Changing a nanobody against bacterial cytidine deaminase

The surface this nanobody covers on bacterial cytidine deaminase consists mainly of a helix near the start of the chain and a neighbouring beta strand. All structures and effects described here come from computer modelling, not measurement, and real binding may differ.

Target sequence: MDIKKDNAMYMEIALLTSKRSYAKRLKVGCVIVKNHSIISFGWNGMPTGYDNCCEDEVDGKLITKPEVQHAELNAIAKLAQNGYSSEGAKIFITHSPCLHCSLLIQKCGIKEVYYHTTYRSSDGLEFLKKSGIKVEQL

Starting nanobody: QVQLQESGGGLVQAGGSLRLSCAASGNSFSLILMGWYRQAPGKEREFVAAILDDGSATYADSVKGRFTISRDNAKNTVYLQMNSLKPEDTAVYYCASLIILYWGQGTQVTVSS

Predicted structure:
Amino acid sequence: MDIKKDNAMYMEIALLTSKRSYAKRLKVGCVIVKNHSIISFGWNGMPTGYDNCCEDEVDGKLITKPEVQHAELNAIAKLAQNGYSSEGAKIFITHSPCLHCSLLIQKCGIKEVYYHTTYRSSDGLEFLKKSGIKVEQL
Amino acid sequence: QVQLQESGGGLVQAGGSLRLSCAASGNSFSLILMGWYRQAPGKEREFVAAILDDGSATYADSVKGRFTISRDNAKNTVYLQMNSLKPEDTAVYYCASLIILYWGQGTQVTVSS
């Protein structure tokens, strides 16, 4: 199995999932992989049962609503709903995770983090590296 | 559980075309991301293409521009249109549900030179 080809494919799928986001400011997607299988996926967006609009307009500017959930959170939460463990898994995220999502990633036993685009602070990436988690930009 | 049945394989000359079909059933979560893998003799299965339920798709580099994945959500059917076939495309082609990976039985595609 060519690991580089597989990782590239999973990142392309994460990029596809990001297109489902209704967020106007930034569309983020992710997939979680274990044993050569996608066990979860997610994109940033409003919670189930809410209107899909992710922003309020304030003084002509788009402000992200506080209920908008990160792609990583949505993907991890689906594991709990569907009964799959992320221990030892890989996660592929279209944008580098923030610190809060990185703490969740580590706590869920994920061992490898791949991201495409650097976004905002490096605090999340630094935490993951110090935790012994493999971090690689694709 | 997910059930997948492939059809449409066969023998074709290089440069020719084939269209594979996959009849799928299962819960809606499992059918959101569908795709095709293939396995040539003596090699491991490899990714070919994937498609989301909204029709957006991605392809392995080796098949870009020659293969097209599509789906009919009303029929729960996924298709792979394979054009400009080459002998190296010879493989068993598997329909897959990529979320909690399930496989079909496979359909043989043989491309003669």

Residues are numbered sequentially along each chain, not by an antibody scheme. Initially, the binder's CDR2 loop meets the target helix around Leu16 and Arg20, CDR1 touches target Ile13 and Phe41, and CDR3 forms backbone hydrogen bonds with the strand. Each step changes the binder and is compared with the baseline, the best design so far.

1. How does Thr58Tyr, in CDR2, compare with the baseline? Prediction: it probably performs far worse. Thr58 rests against Glu12 and Leu16 on the target helix, whereas the tyrosine variant has no reliable binding pose. The much larger ring may not fit this arrangement of the complex. The change is dropped.

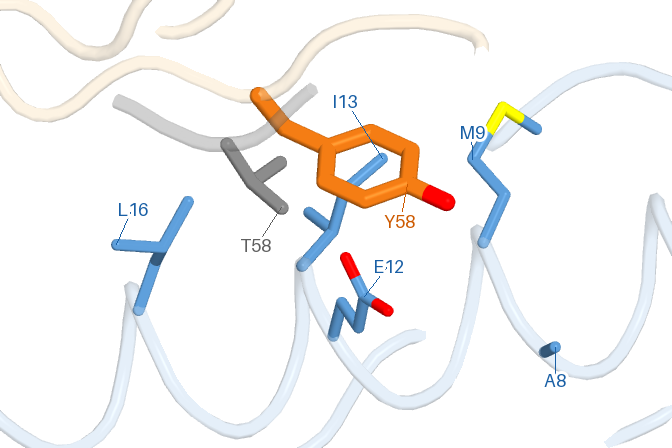
Thr58Tyr near target Glu12, Ile13 and Leu16, with the old side chain gray, the new one orange and target residues blue. Only one of the repeated predictions is pictured each time, with dashes for its possible hydrogen bonds; the text goes by what most predictions agree on, which may be fewer bonds.

2. Would Leu52Ile, also in CDR2, make the binder hold the target any differently? Prediction: yes, more weakly. Leu52 lies against target Leu16 and Thr17, and with isoleucine the model cannot settle on a pose. Both side chains are hydrophobic and equal in size, so branching closer to the backbone may be the difficulty. Leu52 stays.

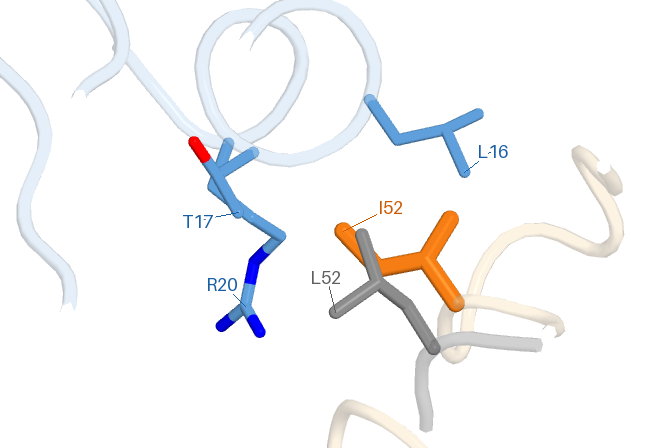
Leu52Ile beside target Leu16, Thr17 and Arg20.

3. Is binding diminished when Ile32His in CDR1 is combined with Leu101Arg in CDR3? Prediction: yes, greatly. Ile32 touches target Phe41, while Leu101 contacts target Ser37 and hydrogen bonds to it through the backbone. The variant cannot be placed with confidence. Both changes put polar groups where hydrophobic side chains sit, but their effects cannot be separated. Neither is kept.

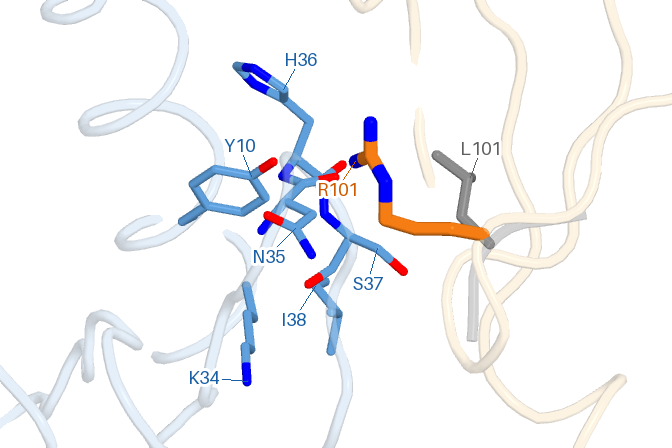
Leu101Arg laid onto the baseline pose, near target Tyr10, His36, Ser37 and Ile38.

4. Would Leu98Phe, in CDR3, be worth keeping for binding? Prediction: no, binding declines sharply. The backbone of Leu98 hydrogen bonds to that of target Ile38, and no dependable pose remains with phenylalanine. A rigid ring may crowd the point where the two backbones meet. The baseline stands.

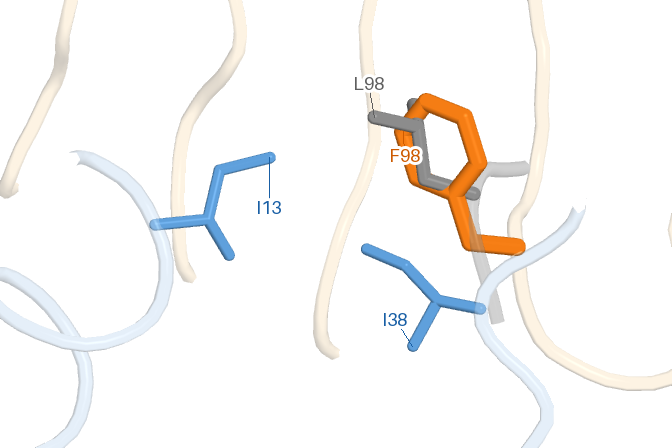
Leu98Phe superimposed on the baseline pose, with target Ile13 and Ile38.

5. How does Leu52Phe alter recognition of the target? Prediction: recognition improves. Where leucine touches target Leu16 and Thr17, phenylalanine reaches target Arg20 and Phe41, plausibly because a flat ring suits both an arginine and another aromatic. The whole pose also shifts. Binder Phe29 moves from target Phe41 and Asn82 to Ile38 and Ile39, binder Phe47 gains target Leu16, and binder Leu33 leaves target Ile13. This variant becomes the baseline.

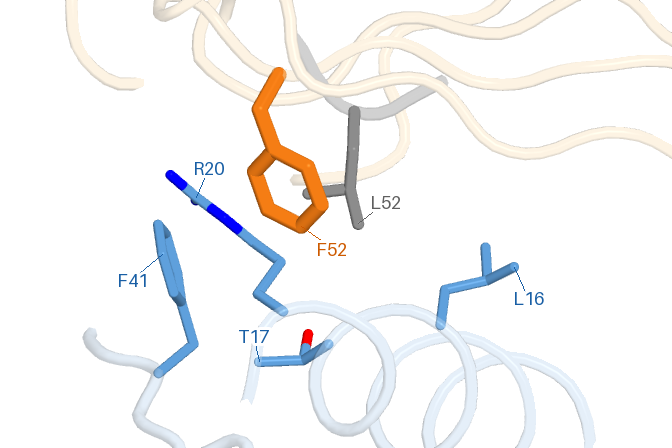
Leu52Phe among target Leu16, Thr17, Arg20 and Phe41.

6. Does binding rise after Leu101Met? Prediction: no, it falls steeply. In the shifted pose, Leu101 nestles against Asp6, Met9 and Tyr10 at the beginning of the target helix. The methionine variant has no trustworthy pose. Hydrophobicity alone seems insufficient here, and leucine's branched shape may matter. Leu101 remains.

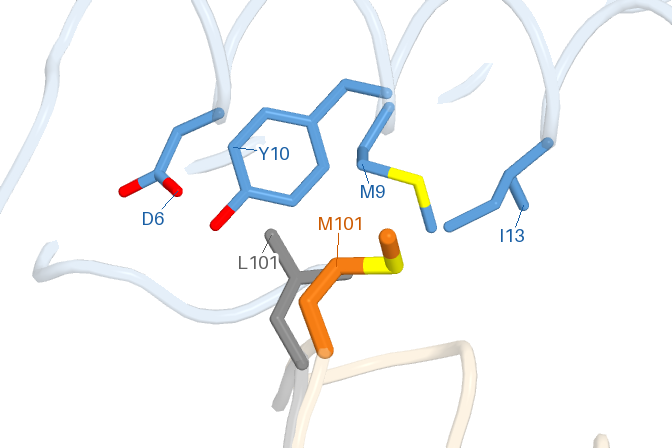
Leu101Met laid onto the baseline pose, beside target Asp6, Met9, Tyr10 and Ile13.

7. How does Thr58Tyr together with Ile99Thr, in CDR3, compare with the baseline? Prediction: the pair probably outperforms it. Tyr58 touches target Leu16 and Lys19, as Thr58 does in this pose. Thr99 keeps the backbone hydrogen bond and packing with target Ile38 but gives up target Phe41. Binder Leu33 gains target Ile13 and Phe41, and binder Phe52 gains target Thr17.

Neither change can be credited alone. The contrast with step 1 suggests that tyrosine's effect depends on the shifted pose or the accompanying change. Both are carried forward.

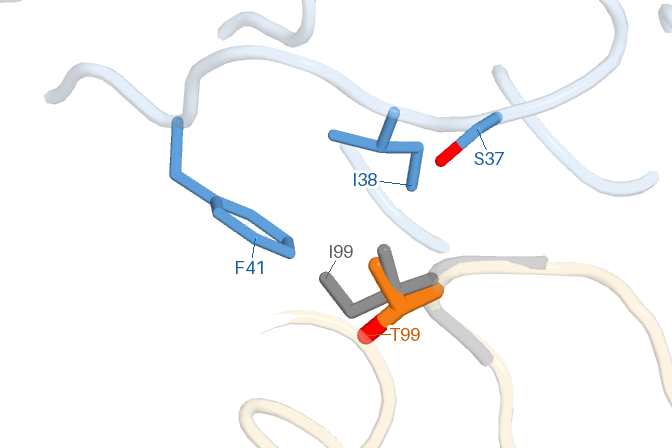
Ile99Thr next to target Ser37, Ile38 and Phe41.

8. Would Leu33Ile in CDR1 plus Asp54Pro in CDR2 make any difference to binding? Prediction: yes, binding weakens. Ile33 retains target Phe41 but loses Ile13. Proline replaces the salt bridge between Asp54 and target Arg20 with a backbone hydrogen bond, while binder Tyr58 picks up contact with that arginine. The lost charge pair, the altered packing or both could be responsible. The pair is discarded.

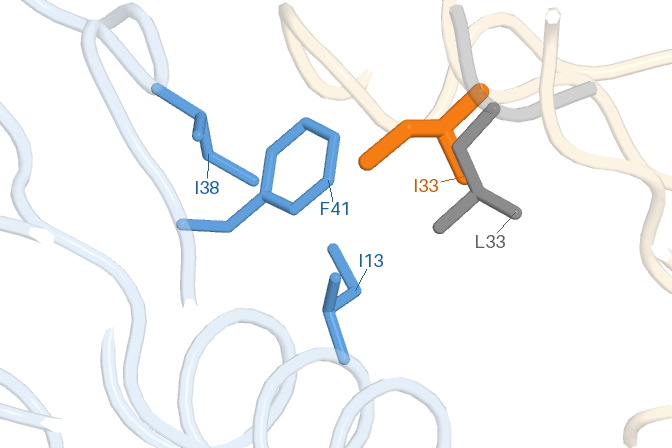
Leu33Ile with target Ile13, Ile38 and Phe41.

9. Is binding diminished in the Phe52Asp variant? Prediction: yes, severely. Phe52 lies against target Thr17, Arg20 and Phe41, and aspartate leaves the complex without a convincing pose. An acid might pair with the arginine, but this site appears to need a broad nonpolar surface, which a small charged group cannot supply. Phe52 stays.

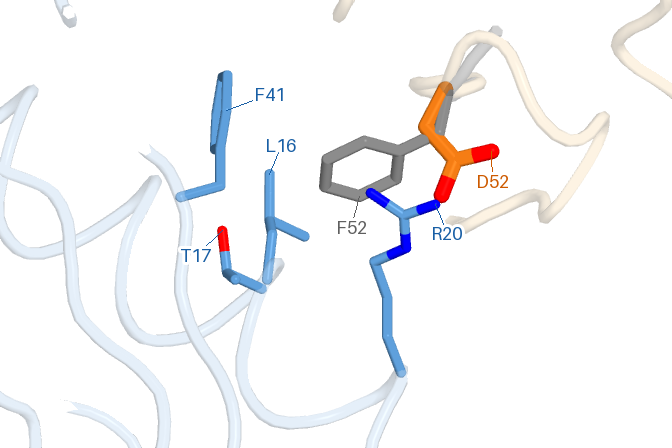
Phe52Asp superimposed on the baseline pose, among target Leu16, Thr17, Arg20 and Phe41.

10. Would Tyr58Phe with Thr99Ser be worth adopting? Prediction: not especially, as binding barely changes. Phe58 keeps target Leu16 and Lys19 and adds Arg20. Ser99 preserves the backbone hydrogen bond to target Ile38 but no longer packs against it, and binder Leu33 loses target Ile13. Unless opposing effects cancel, the tyrosine hydroxyl and threonine methyl contribute little. The baseline is retained.

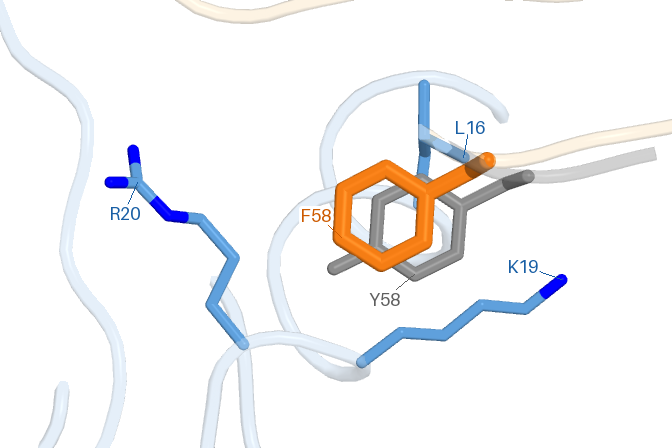
Tyr58Phe alongside target Leu16, Lys19 and Arg20.

11. How does Leu98Glu alter recognition of the target? Prediction: recognition worsens greatly. Leu98 now rests on target Ile13, and the glutamate variant cannot be positioned reliably. Pressing a charge against this hydrophobic part of the helix probably strips away its water without offering a partner in return. The change is set aside.

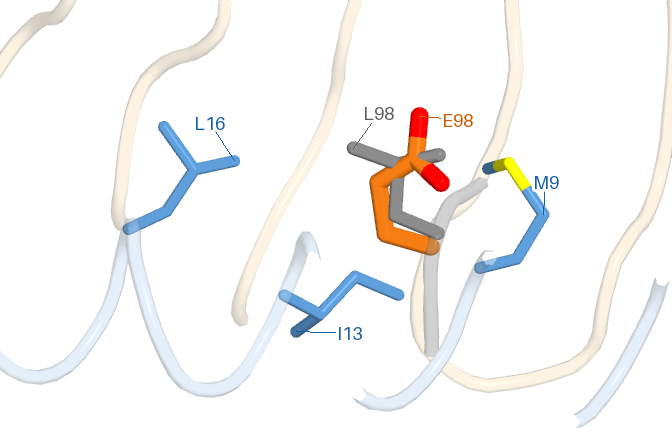
Leu98Glu laid onto the baseline pose, near target Met9, Ile13 and Leu16.

12. Does binding rise after Leu33Pro? Prediction: no, it falls a long way. Of leucine's two target partners, proline keeps Phe41 and loses Ile13. Binder Ile32 also leaves target Phe41 and binder Phe52 leaves target Thr17, although binder Tyr58 gains target Arg20. These wider effects suggest that proline's constrained backbone disturbs CDR1 and its neighbours. Leu33 remains.

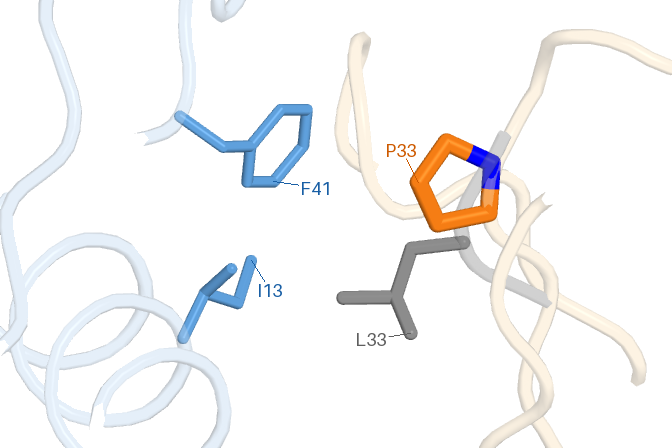
Leu33Pro beside target Ile13 and Phe41.

13. How does Leu33Ile combined with Asp54Asn compare with the baseline? Prediction: it probably underperforms. Ile33 only grazes target Ile13 and no longer meets Phe41. Neutral Asn54 hydrogen bonds to target Arg20 in place of the salt bridge. As in step 8, packing and charge change together, so the cost cannot be assigned to either position. Neither change is adopted.

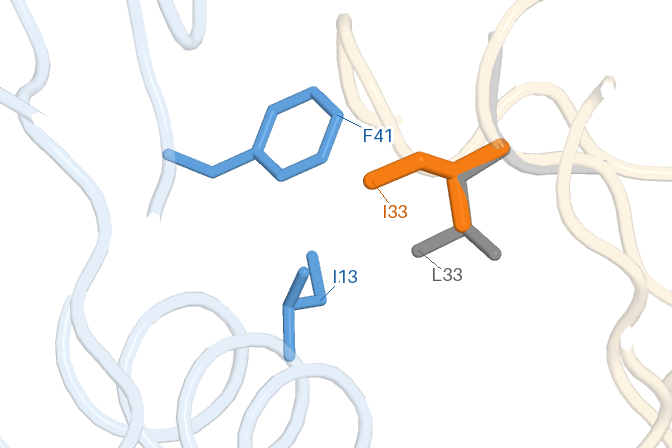
Leu33Ile near target Ile13 and Phe41.

14. Would Ser56Trp, in CDR2, leave the binder holding the target any differently? Prediction: yes, more strongly. Serine makes no lasting target contact, whereas tryptophan lies against target Lys19 and Arg20. Its broad ring can cover their hydrocarbon stems and may interact favourably with their positive charges. Binder Phe52 trades target Thr17 for Leu16, and binder Leu33 loses target Ile13, so that contact appears dispensable. This is the new baseline.

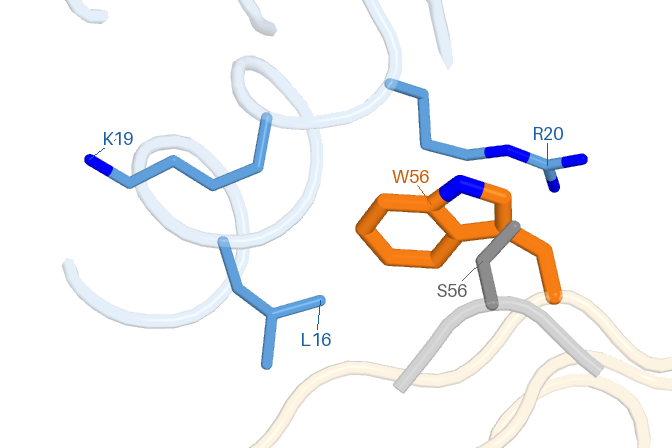
Ser56Trp with target Leu16, Lys19 and Arg20.

15. Is binding diminished in the Tyr58Lys variant? Prediction: no, it is essentially undiminished. Tyr58 now leans only on target Lys19, which the replacement lysine scarcely reaches. With Trp56 also covering that residue, position 58 may contribute little, and a flexible lysine could turn its charge toward water. With no gain, Tyr58 stays.

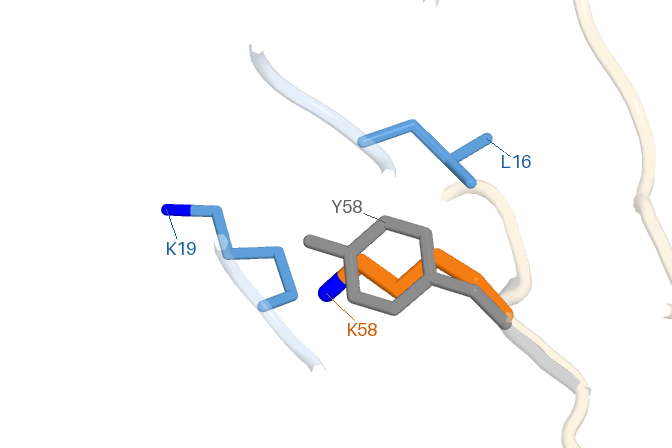
Tyr58Lys near target Leu16 and Lys19.

16. Would Phe52Ile be worth keeping for binding? Prediction: no, binding declines greatly. Isoleucine still touches target Arg20 and Phe41 but loses Leu16, which binder Tyr58 picks up. Binder Leu33 also loses target Phe41. The smaller, branched side chain probably fills the space between helix and strand less well than the ring. Phe52 is retained.

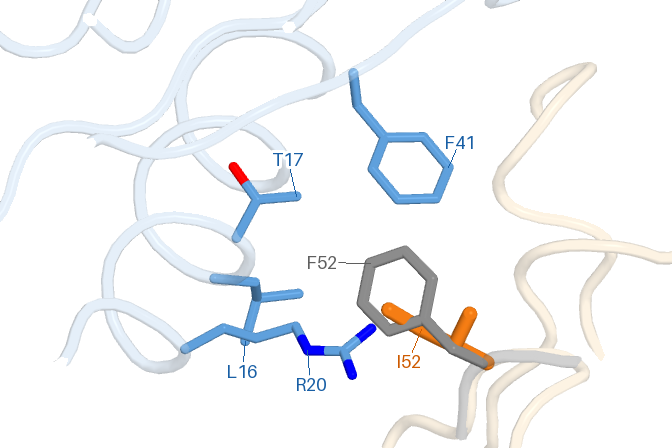
Phe52Ile among target Leu16, Thr17, Arg20 and Phe41.

17. How does Leu101Pro alter recognition of the target? Prediction: recognition worsens. Leucine reaches target Met1, Asp6, Met9 and Tyr10, but proline reaches only Met9. Binder Tyr37 loses target Met9, and binder Ile100 loses target Ser37. A new contact from binder Thr99 to target Phe41 and a hydrogen bond from the Ile100 backbone to target Tyr10 apparently fail to compensate. The change is dropped.

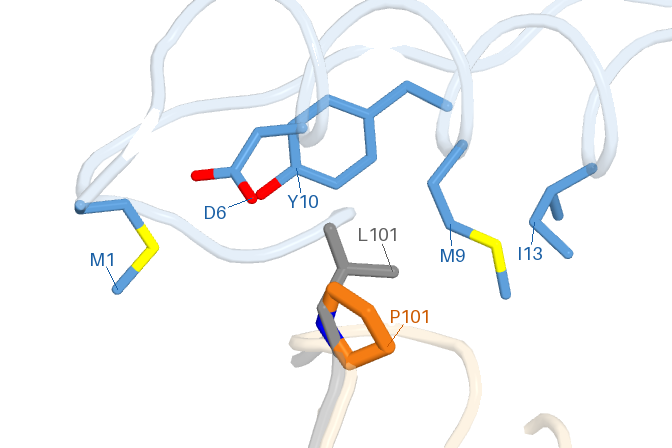
Leu101Pro beside target Met1, Asp6, Met9, Tyr10 and Ile13.

The best design overall comes from step 14 and carries Leu52Phe, Ser56Trp, Thr58Tyr and Ile99Thr. It is predicted to bind far better than the starting nanobody, and its interface is modelled with confidence.

Final nanobody: QVQLQESGGGLVQAGGSLRLSCAASGNSFSLILMGWYRQAPGKEREFVAAIFDDGWAYYADSVKGRFTISRDNAKNTVYLQMNSLKPEDTAVYYCASLTILYWGQGTQVTVSS

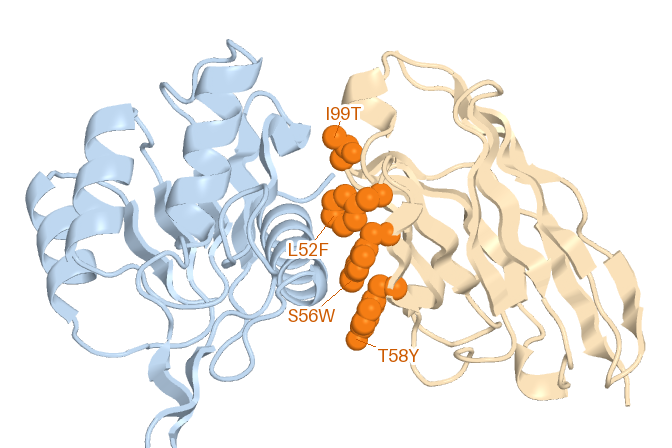
The whole final complex, with the target pale blue, the binder pale orange and side chains that differ from the start shown as orange spheres.

For this target, the predictions favor aromatic side chains in CDR2: phenylalanine at binder position 52, spanning target Leu16, Arg20 and Phe41, and tryptophan at 56, covering target Lys19 and Arg20. They also favor keeping binder Leu33 against target Phe41 and binder Asp54 paired with target Arg20, although Asp54 is never changed alone.

In CDR3, the preferred residues are leucine at 98, against target Ile13, and leucine at 101, against the beginning of the target helix. Between them, binder position 99 holds a backbone hydrogen bond to target Ile38 with isoleucine, threonine or serine. Binder position 58 is similarly tolerant, but only in the later designs.

The predictions argue against isoleucine or aspartate at binder position 52, phenylalanine or glutamate at 98, proline at 33 or 101, and methionine at 101. At the main packing positions, side-chain shape appears to matter as well as hydrophobicity.